Nanobody design against a Sediminispirochaeta response regulator receiver protein

The target is a response regulator receiver protein from Sediminispirochaeta: MQTFILVEPNELFRLGLTLLFRSVGCEVFPVSSGGAAVALMYSREFYDGILMNSNLRTGVNAADAVSMIRSFSQVPILLFDATFHVRPYDSFCCESMPF

The starting binder is a nanobody, numbered sequentially along its chain: EVQLVESGGGVVQPGGSLRLSCVASRIDLGSSFMAWYRQTPGNQRDWLATILGDNRTIYADSVKGRFTVSRDNAKNTVYLQMNSLRPEDTALYYCRDIEEDYWGQGTLVTVSS

Predicted complex (target, then binder):
């Protein structure tokens, strides 16, 4: 069973993503902030990956959260964007998301 | 409400040491995640170190082994001990409450011969 941290500030979207990944047999630990993700990652020895909204509106932004996590872990991190930036489209889109 | 005030900056020669202080005016004793950042002219603020609510510490590679963060909850103070300072450490240093997103005003460190 693969195990992920999900970082998503929006409560309904966080719940929806949690249920989606659990439905395909993943263990998901949902948190609402970059700081909480750092704390959770630091307190546990093993996760298969982190799924992080690239736009964290409050607290530690995604770039800083990634930098903090990279100081002690090489865990895979997938950044996703629920809000699309118009011009130009770039390769930052979440290609591995199930939808 | 919450105020963060940095102090301890100054001018120091390469290889020298400084200890920065960040005093908080309002506290959740032992539970705040506090970080140090620095900013050089024309650049964004760079993360350096974080102390977690249980006092475990995390460092950026650029300062690991030279900088040490600590906390004294009785004084509502977080410290950054900077050793083996280099000219590239010259910057404005900030403390931050990473959970509530408060910043201090910064304290200047200049490392020059």
């Amino acid at each position: 069973m693969q195990t992920f941290i999900l970082v998503e500030p929006n409560e309904l979207f966080r719940l929806g993503l949690t249920l989606l990944f659990r439905s395909v047999g993943c263990e998901v630990f949902p948190v609402s902030s970059g700081g909480a993700a750092v704390a959770l990652m630091y307190s546990r020895e093993f996760y298969d990956g982190i799924l992080m909204n690239s736009n964290l509106r409050t607290g530690v932004n995604a770039a800083d959260a990634v930098s903090m996590i990279r100081s002690f872990s090489q865990v895979p991190i997938l950044l996703f964007d629920a809000t699309f930036h118009v011009r130009p489209y770039d390769s930052f889109c979440c290609e591995s998301m199930p939808f | 409400e919450v105020q963060l005030v940095e102090s301890g900056g100054g001018v120091v020669q390469p290889g020298g040491s400084l200890r920065l202080s960040c005093v908080a005016s309002r506290i959740d004793l032992g539970s705040s995640f506090m970080a140090w950042y620095r900013q050089t002219p024309g650049n964004q603020r760079d993360w350096l170190a974080t102390i977690l609510g249980d006092n475990r510490t995390i460092y950026a590679d650029s300062v690991k082994g030279r900088f040490t963060v600590s906390r004294d909850n009785a004084k509502n103070t977080v410290y950054l001990q900077m050793n083996s300072l280099r000219p590239e450490d010259t910057a404005l240093y900030y403390c931050r409450d990473i959970e509530e997103d408060y910043w201090g005003q910064g304290t200047l460190v200049t490392v020059s011969s």

All structures and binding effects here come from computation, not measurement.

Trial 1. The starting nanobody is the first working design, and its Phe33, in CDR1, rests against target Ala39. Does Phe33Trp strengthen predicted binding?

Prediction: No, binding is about the same, and the change is dropped. The larger ring also reaches target Val38, but binder Ile98 loses target Val60, so gains and losses may cancel.

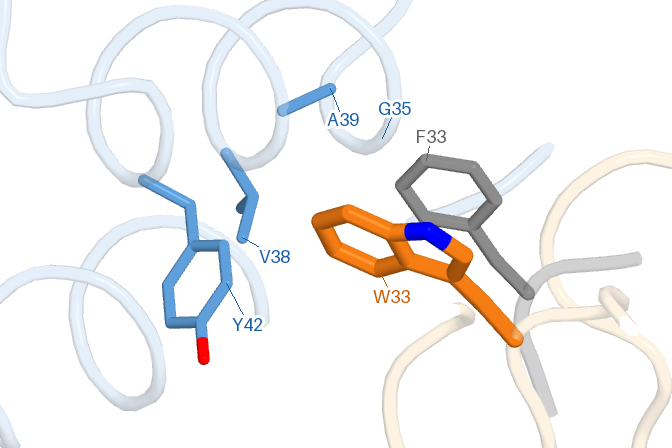
Phe33Trp near target Gly35, Val38, Ala39 and Tyr42, with the old side chain gray, the new one orange and target residues blue. The close-ups each come from a single predicted structure, whose polar contacts are dashed; the text follows the consensus of the predictions, so the two can differ.

Trial 2. Besides Phe33 on target Ala39, the binder sets Ile58 (CDR2) against target Tyr42 and Phe72, and Ile98 (CDR3) against target Val60 and Met68. Classify Phe33Tyr/Ile58Leu/Ile98Leu as affinity-enhancing, affinity-reducing or neutral in the model.

Prediction: Affinity-reducing. No reliable bound arrangement emerges. Reshaping three hydrophobic contacts together may spoil the fit, but none can be singled out.

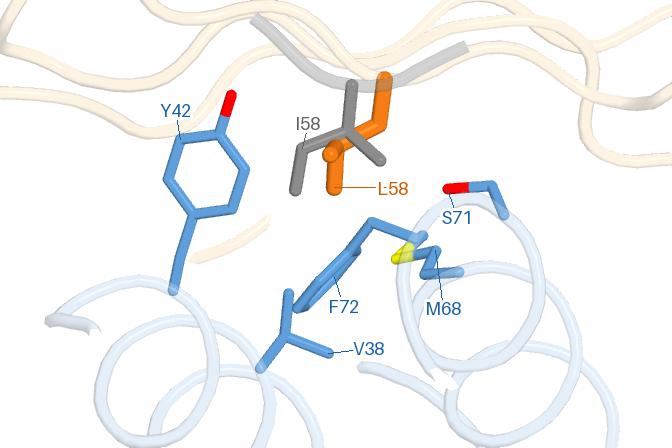
Ile58Leu near target Val38, Tyr42, Met68, Ser71 and Phe72.

Trial 3. In CDR2, Thr50 grazes target Met68 and Thr57 grazes target Tyr42, while binder Ile98 contacts target Val60 and Met68. I need a binder predicted to at least match the working design. Does Thr50Glu/Thr57Arg/Ile98Leu clear that bar?

Prediction: No, it falls short, and its placement on the target is uncertain. A charge beside nonpolar Met68 could be costly, though Leu98, shared with the previous trial, is also a suspect.

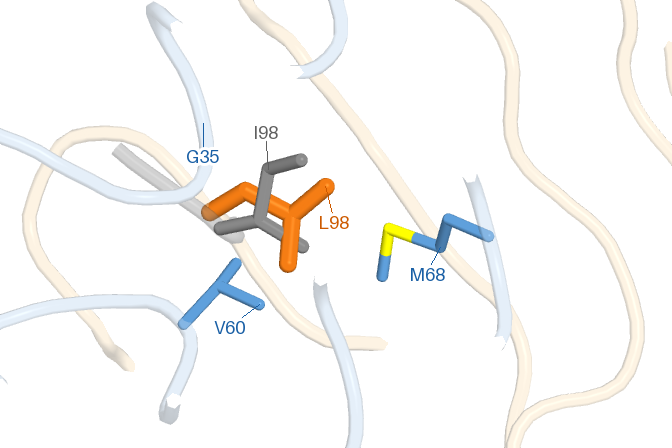
Ile98Leu near target Gly35, Val60 and Met68, with the variant overlaid on the earlier design's pose.

Trial 4. Binder Ser31, in CDR1, has no lasting contact with the target. Is Ser31Asn a predicted upgrade?

Prediction: No, it is a sideways move and is not kept. Asn31 also stays clear of the target, which probably explains the indifference.

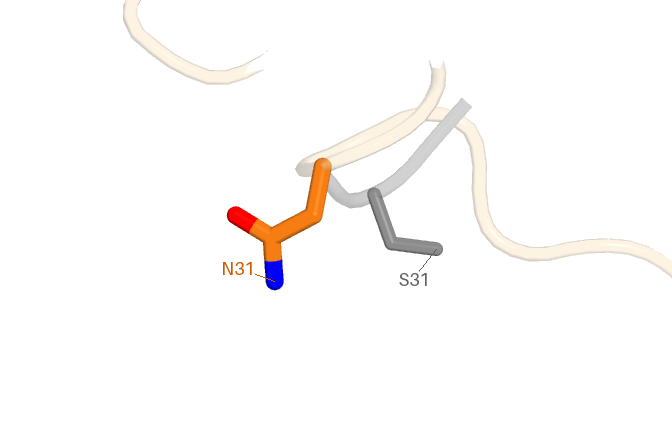
Ser31Asn, with no target residue near enough to draw.

Trial 5. Binder Arg56, in CDR2, lies against target Tyr42 and Ser43 and hydrogen-bonds to the Tyr42 backbone. Binder Phe33 touches target Ala39, and binder Ile58 touches target Tyr42 and Phe72. Does Phe33Trp/Arg56Thr/Ile58Leu bring stronger modelled binding?

Prediction: No, it matches the working design, which stays. Trp33 adds target Val38, Thr56 touches and hydrogen-bonds to target Tyr42, and Leu58 keeps only target Phe72. The long arginine appears dispensable.

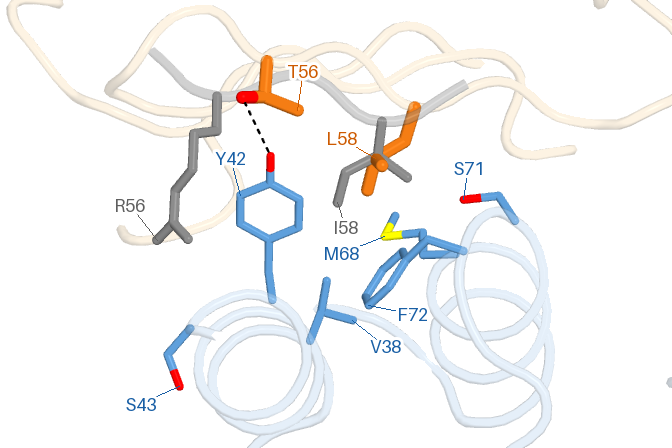
Ile58Leu and Arg56Thr near target Val38, Tyr42, Ser43, Met68, Ser71 and Phe72.

Trial 6. Binder Leu29, in CDR1, makes no regular target contact; Phe33 meets target Ala39, and Arg56 meets target Tyr42 and Ser43. Is Leu29Ile/Phe33Trp/Arg56Asn expected to enhance affinity, reduce it or be neutral?

Prediction: Affinity-enhancing, and this becomes the working design. Trp33 covers target Val38 and Ala39, Asn56 touches and hydrogen-bonds to target Tyr42, and Ile29 remains off the interface. Binder Ile58 picks up target Met68. A compact amide may suit Tyr42, but the previous trial made similar contacts without a gain, so the cause is unclear.

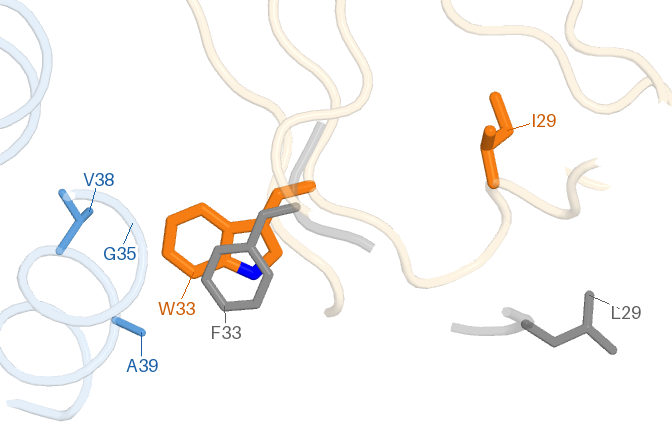
Phe33Trp and Leu29Ile, with target Gly35, Val38 and Ala39.

Trial 7. Binder Leu52 (CDR2) and Asn56 both lie against target Tyr42, Asn56 with a hydrogen bond, and binder Ile98 touches target Val60. I need predicted binding no weaker than the working design's. Does Leu52Met/Asn56Asp/Ile98Thr deliver?

Prediction: No, it falls short. All three positions keep their partners, so the contacts do not explain the loss. The added charge, or polar threonine against valine, may contribute.

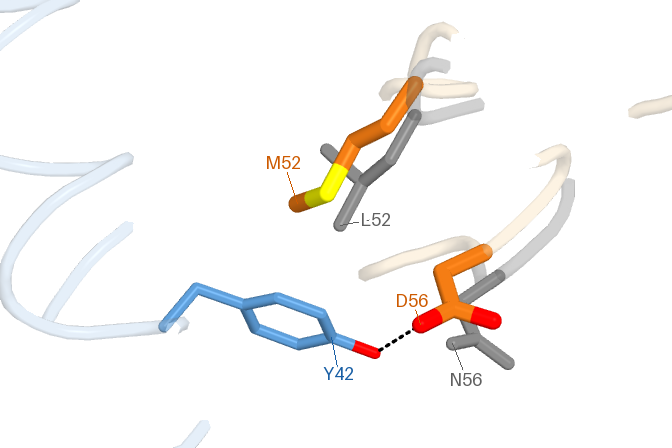
Asn56Asp and Leu52Met beside target Tyr42.

Trial 8. Binder Ile98 rests on Val60, in a target loop. Is Ile98Pro an upgrade for modelled binding?

Prediction: No, it is a downgrade. Pro98 still touches Val60, and their backbones now share a hydrogen bond. That apparently cannot make up for a shorter hydrophobic side chain or a more constrained CDR3.

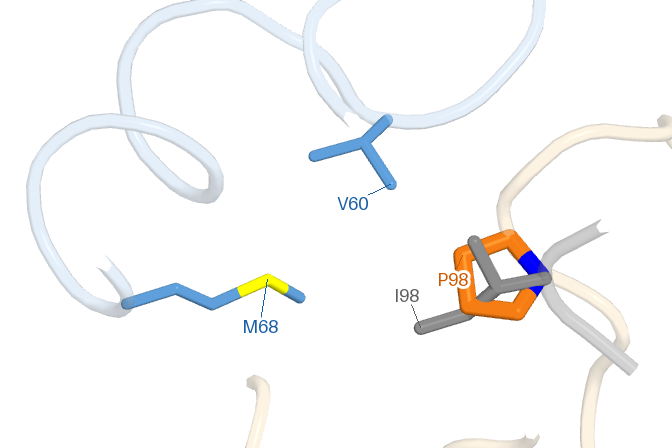
Ile98Pro near target Val60 and Met68.

Trial 9. The working design still has Ile98 against target Val60. Does Ile98Ala bring stronger predicted binding?

Prediction: No, binding weakens. Ala98 forms a backbone hydrogen bond with Val60 but no longer packs against it, and binder Asn56 loses its bond to target Tyr42. Together with proline, this suggests that position 98 needs nonpolar bulk.

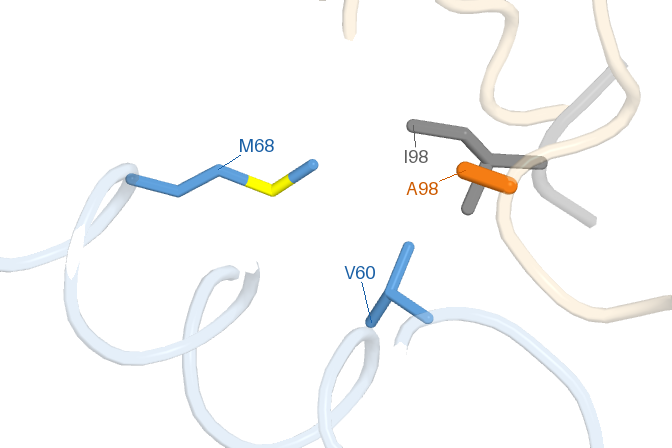
Ile98Ala near target Val60 and Met68.

Trial 10. In CDR2, Asp54 brushes target Tyr42, Asn56 hydrogen-bonds to it, and Ile58 sits against target Met68 and Phe72. Classify the predicted effect of Asp54Tyr/Asn56Ser/Ile58Trp as affinity-enhancing, affinity-reducing or neutral.

Prediction: Strongly affinity-reducing, with no trustworthy model of the complex. Two new large rings may crowd this loop, although the changes cannot be separated.

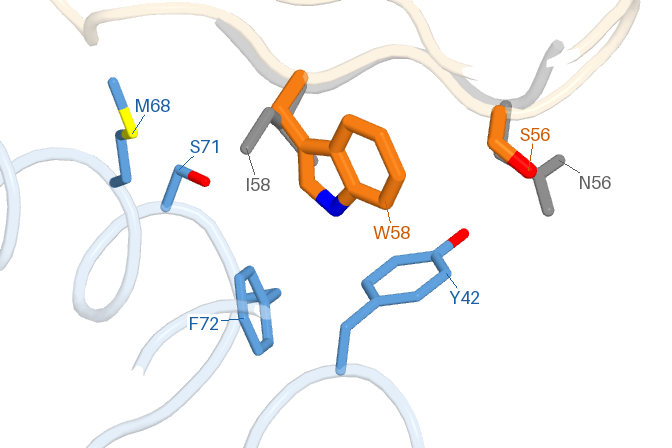
Ile58Trp and Asn56Ser near target Tyr42, Met68, Ser71 and Phe72, with the variant overlaid on the earlier design's pose.

Trial 11. Binder Leu52 contacts target Tyr42, Asp54 just reaches it, and Ile58 contacts target Met68 and Phe72. I need at least the working design's expected affinity. Does Leu52Tyr/Asp54Gln/Ile58Val clear that bar?

Prediction: No, it falls far short, and the binder finds no convincing position. Valine might underfill its patch, or the new hydroxyl or lost carboxylate might suit Tyr42 poorly.

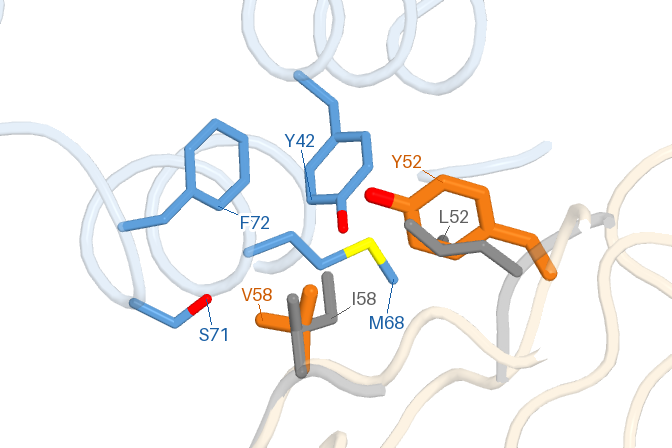
Ile58Val and Leu52Tyr near target Tyr42, Met68, Ser71 and Phe72, with the variant overlaid on the earlier design's pose.

Trial 12. Binder Ile58 meets target Met68 and Phe72, its neighbor Tyr59 skims target Ser71, and binder Ile98 meets target Val60. Is Ile58Tyr/Tyr59Val/Ile98Ala a predicted upgrade?

Prediction: No, it is a large downgrade, without a dependable bound structure. Ala98 was already unfavorable alone, and the CDR2 changes probably add to the cost.

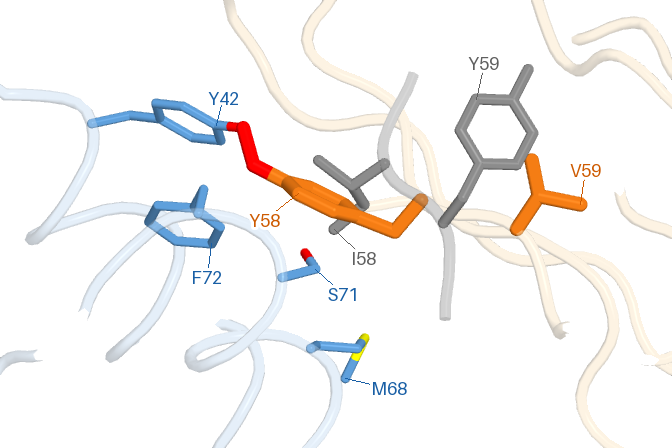
Ile58Tyr and Tyr59Val near target Tyr42, Met68, Ser71 and Phe72.

Trial 13. Binder Leu52 touches target Tyr42, Ile58 touches target Met68 and Phe72, and Asp101, in CDR3, hydrogen-bonds to the backbone of target Gly59. Does Leu52Val/Ile58Leu/Asp101Thr strengthen computed binding?

Prediction: No, binding weakens. Val52 loses hold of Tyr42, Leu58 trades Met68 for Tyr42, and Thr101 rests on target Thr58 without the former hydrogen bond. Valine may be too short, though all three changes give something up.

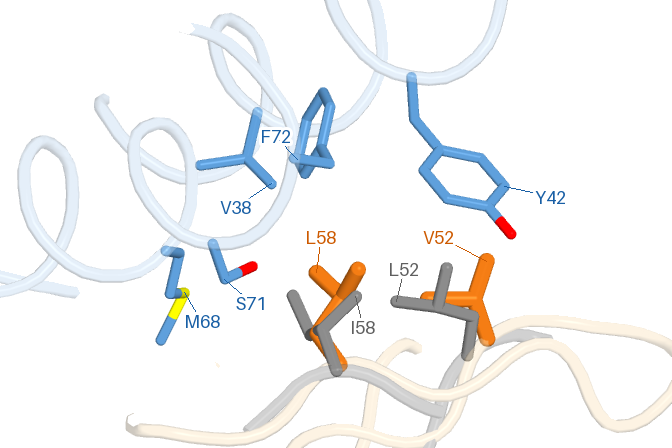
Ile58Leu and Leu52Val near target Val38, Tyr42, Met68, Ser71 and Phe72.

Trial 14. Binder Gly30 and Ser32, in CDR1, have no stable target contacts, and Ile98 touches target Val60. Classify Gly30Ser/Ser32Asp/Ile98Phe as affinity-enhancing, affinity-reducing or neutral in the model.

Prediction: Affinity-enhancing, and it becomes the working design. Phe98 spans target Gly35, Val38, Val60 and Met68, while Ser30 and Asp32 stay out of contact. Binder Glu99 gains hydrogen bonds to target Ser33 and the Gly35 backbone, though framework Tyr37 loses its bond to target Asp64. A ring filling this nonpolar patch is the likeliest reason, but it is not tested alone.

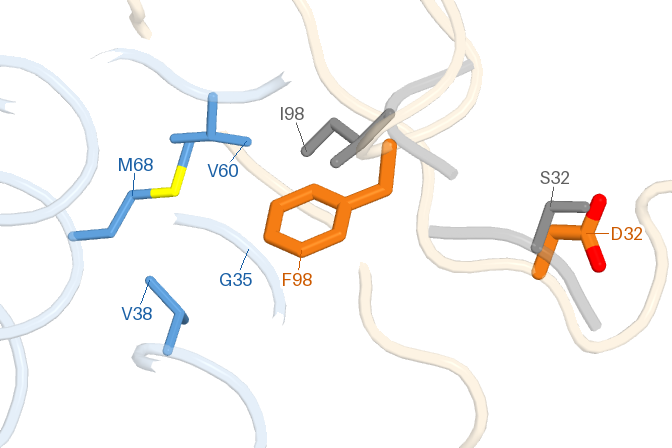
Ile98Phe and Ser32Asp, with target Gly35, Val38, Val60 and Met68.

Trial 15. Binder Glu99, in CDR3, lies against target Gly35 and hydrogen-bonds to target Ser33 and the backbones of Gly35, Ala36 and Val60. I need a binder predicted to be at least as good. Does Glu99Gln qualify?

Prediction: No, it falls far short. Gln99 has no lasting target contact, and binder Phe98 loses target Gly35 and Val38. Gly35 and Ala36 lie at the start of a helix, where exposed backbone NH groups typically welcome a negative charge. A neutral amide is probably a poor substitute.

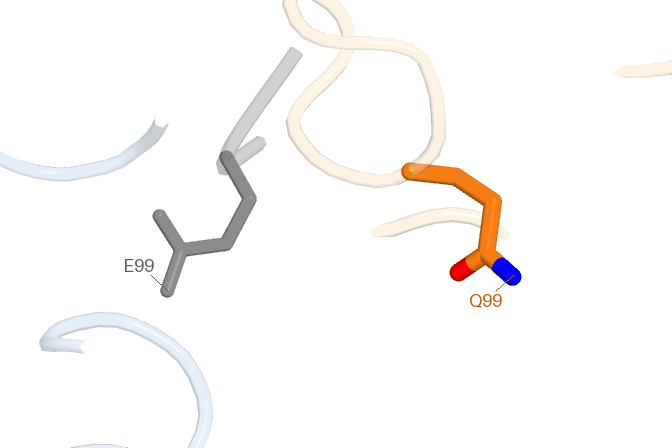
Glu99Gln, with the old binder overlaid on the new pose and no target residue near enough to draw.

Trial 16. Binder Leu52 lies against the helical target residue Tyr42. Is Leu52Phe an upgrade for predicted binding?

Prediction: Yes, it is an upgrade, and it is carried forward. Phe52 keeps the same partner, so the gain probably comes from a broad, flat ring fitting the tyrosine better.

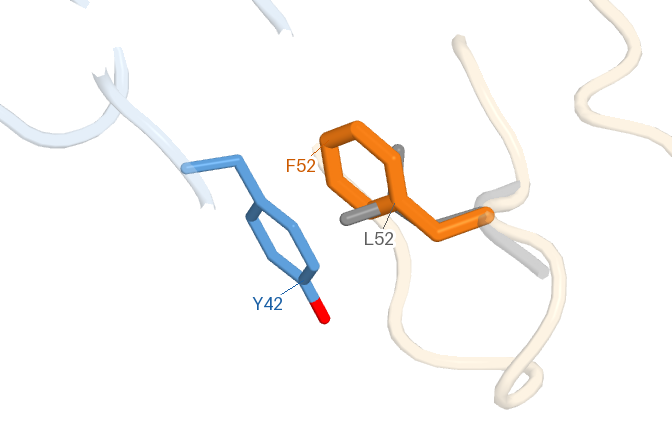
Leu52Phe beside target Tyr42.

Trial 17. Binder Phe52 packs against target Tyr42, Asn56 hydrogen-bonds to it, and Phe98 covers target Gly35, Val38, Val60 and Met68. Does Phe52Met/Asn56Ser/Phe98Tyr bring stronger modelled binding?

Prediction: No, binding weakens and the binder shifts. Met52 and Ser56 touch Tyr42, but the hydrogen bonds from binder positions 54 and 56 disappear. Tyr98 keeps Val60 and Met68 and exchanges Gly35 and Val38 for target Gly59. Its hydroxyl may suit the nonpolar patch poorly, though the blame could be shared.

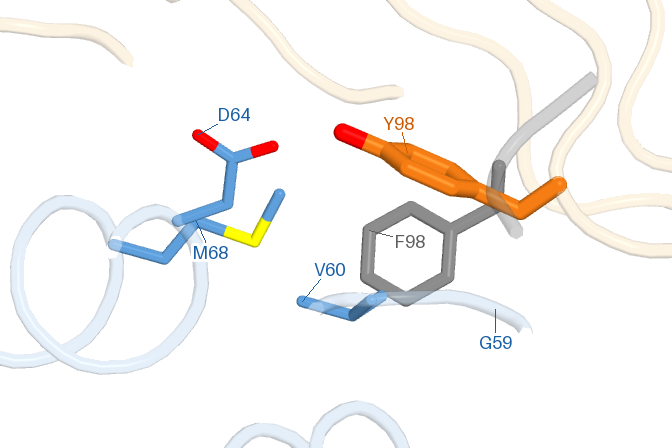
Phe98Tyr near target Gly59, Val60, Asp64 and Met68, with the old binder overlaid on the new pose.

Trial 18. The working design retains Phe52 against target Tyr42. Is Phe52Met alone predicted to be affinity-enhancing, affinity-reducing or neutral?

Prediction: Strongly affinity-reducing. Met52 still touches Tyr42, but binder Asp54 loses its hydrogen bond to that residue, and binder Glu99 loses its bonds to target Ser33 and Gly35. The rigid ring may steady the wider interface in a way that flexible methionine cannot.

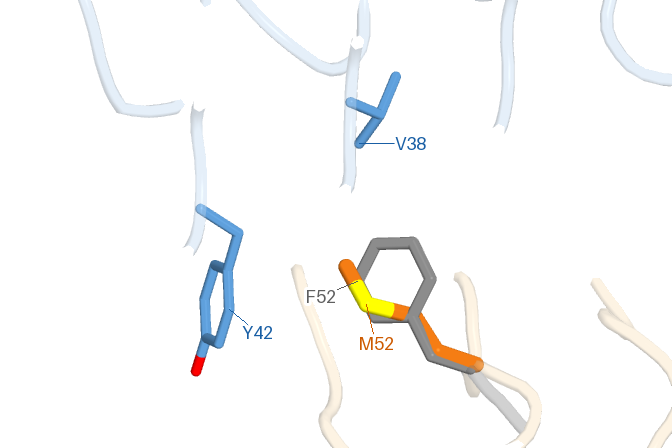
Phe52Met near target Val38 and Tyr42, with the old binder overlaid on the new pose.

The best design overall comes from trial 16 and carries Leu29Ile/Gly30Ser/Ser32Asp/Phe33Trp/Leu52Phe/Arg56Asn/Ile98Phe. It is predicted to bind far better than the start, with moderate confidence in the modelled interface. Its sequence is: EVQLVESGGGVVQPGGSLRLSCVASRIDISSDWMAWYRQTPGNQRDWLATIFGDNNTIYADSVKGRFTVSRDNAKNTVYLQMNSLRPEDTALYYCRDFEEDYWGQGTLVTVSS

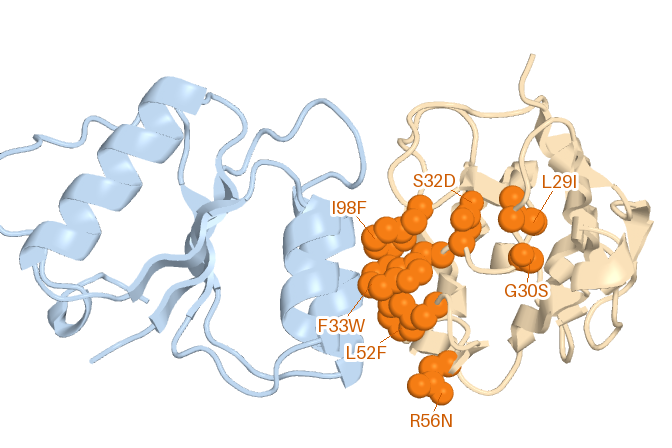
The whole final complex, with the target pale blue, the binder pale orange and side chains that differ from the start as orange spheres.

For this target, the predictions favor phenylalanine at binder position 52 against target Tyr42, with small polar Asp54 and Asn56 hydrogen-bonding to that tyrosine. In CDR3, they favor a large nonpolar ring at 98 across target Gly35, Val38, Val60 and Met68, and a negatively charged glutamate at 99 by target Ser33 and the start of the adjoining helix. Completing the interface, binder Trp33 meets target Ala39 and Tyr42, framework Trp47 meets target Asp64, Ser67 and Met68, Ile58 meets target Met68 and Phe72, and Arg96 bonds to the target Gly59 backbone.

The predictions most clearly disfavor neutralizing Glu99, replacing Phe52 with methionine, and putting alanine or proline at 98. Tyrosine at 52 or 98, valine at 52 or 58, and large rings at 58 also appear only in variants predicted to be weaker, but always alongside other changes, so those warnings are less certain.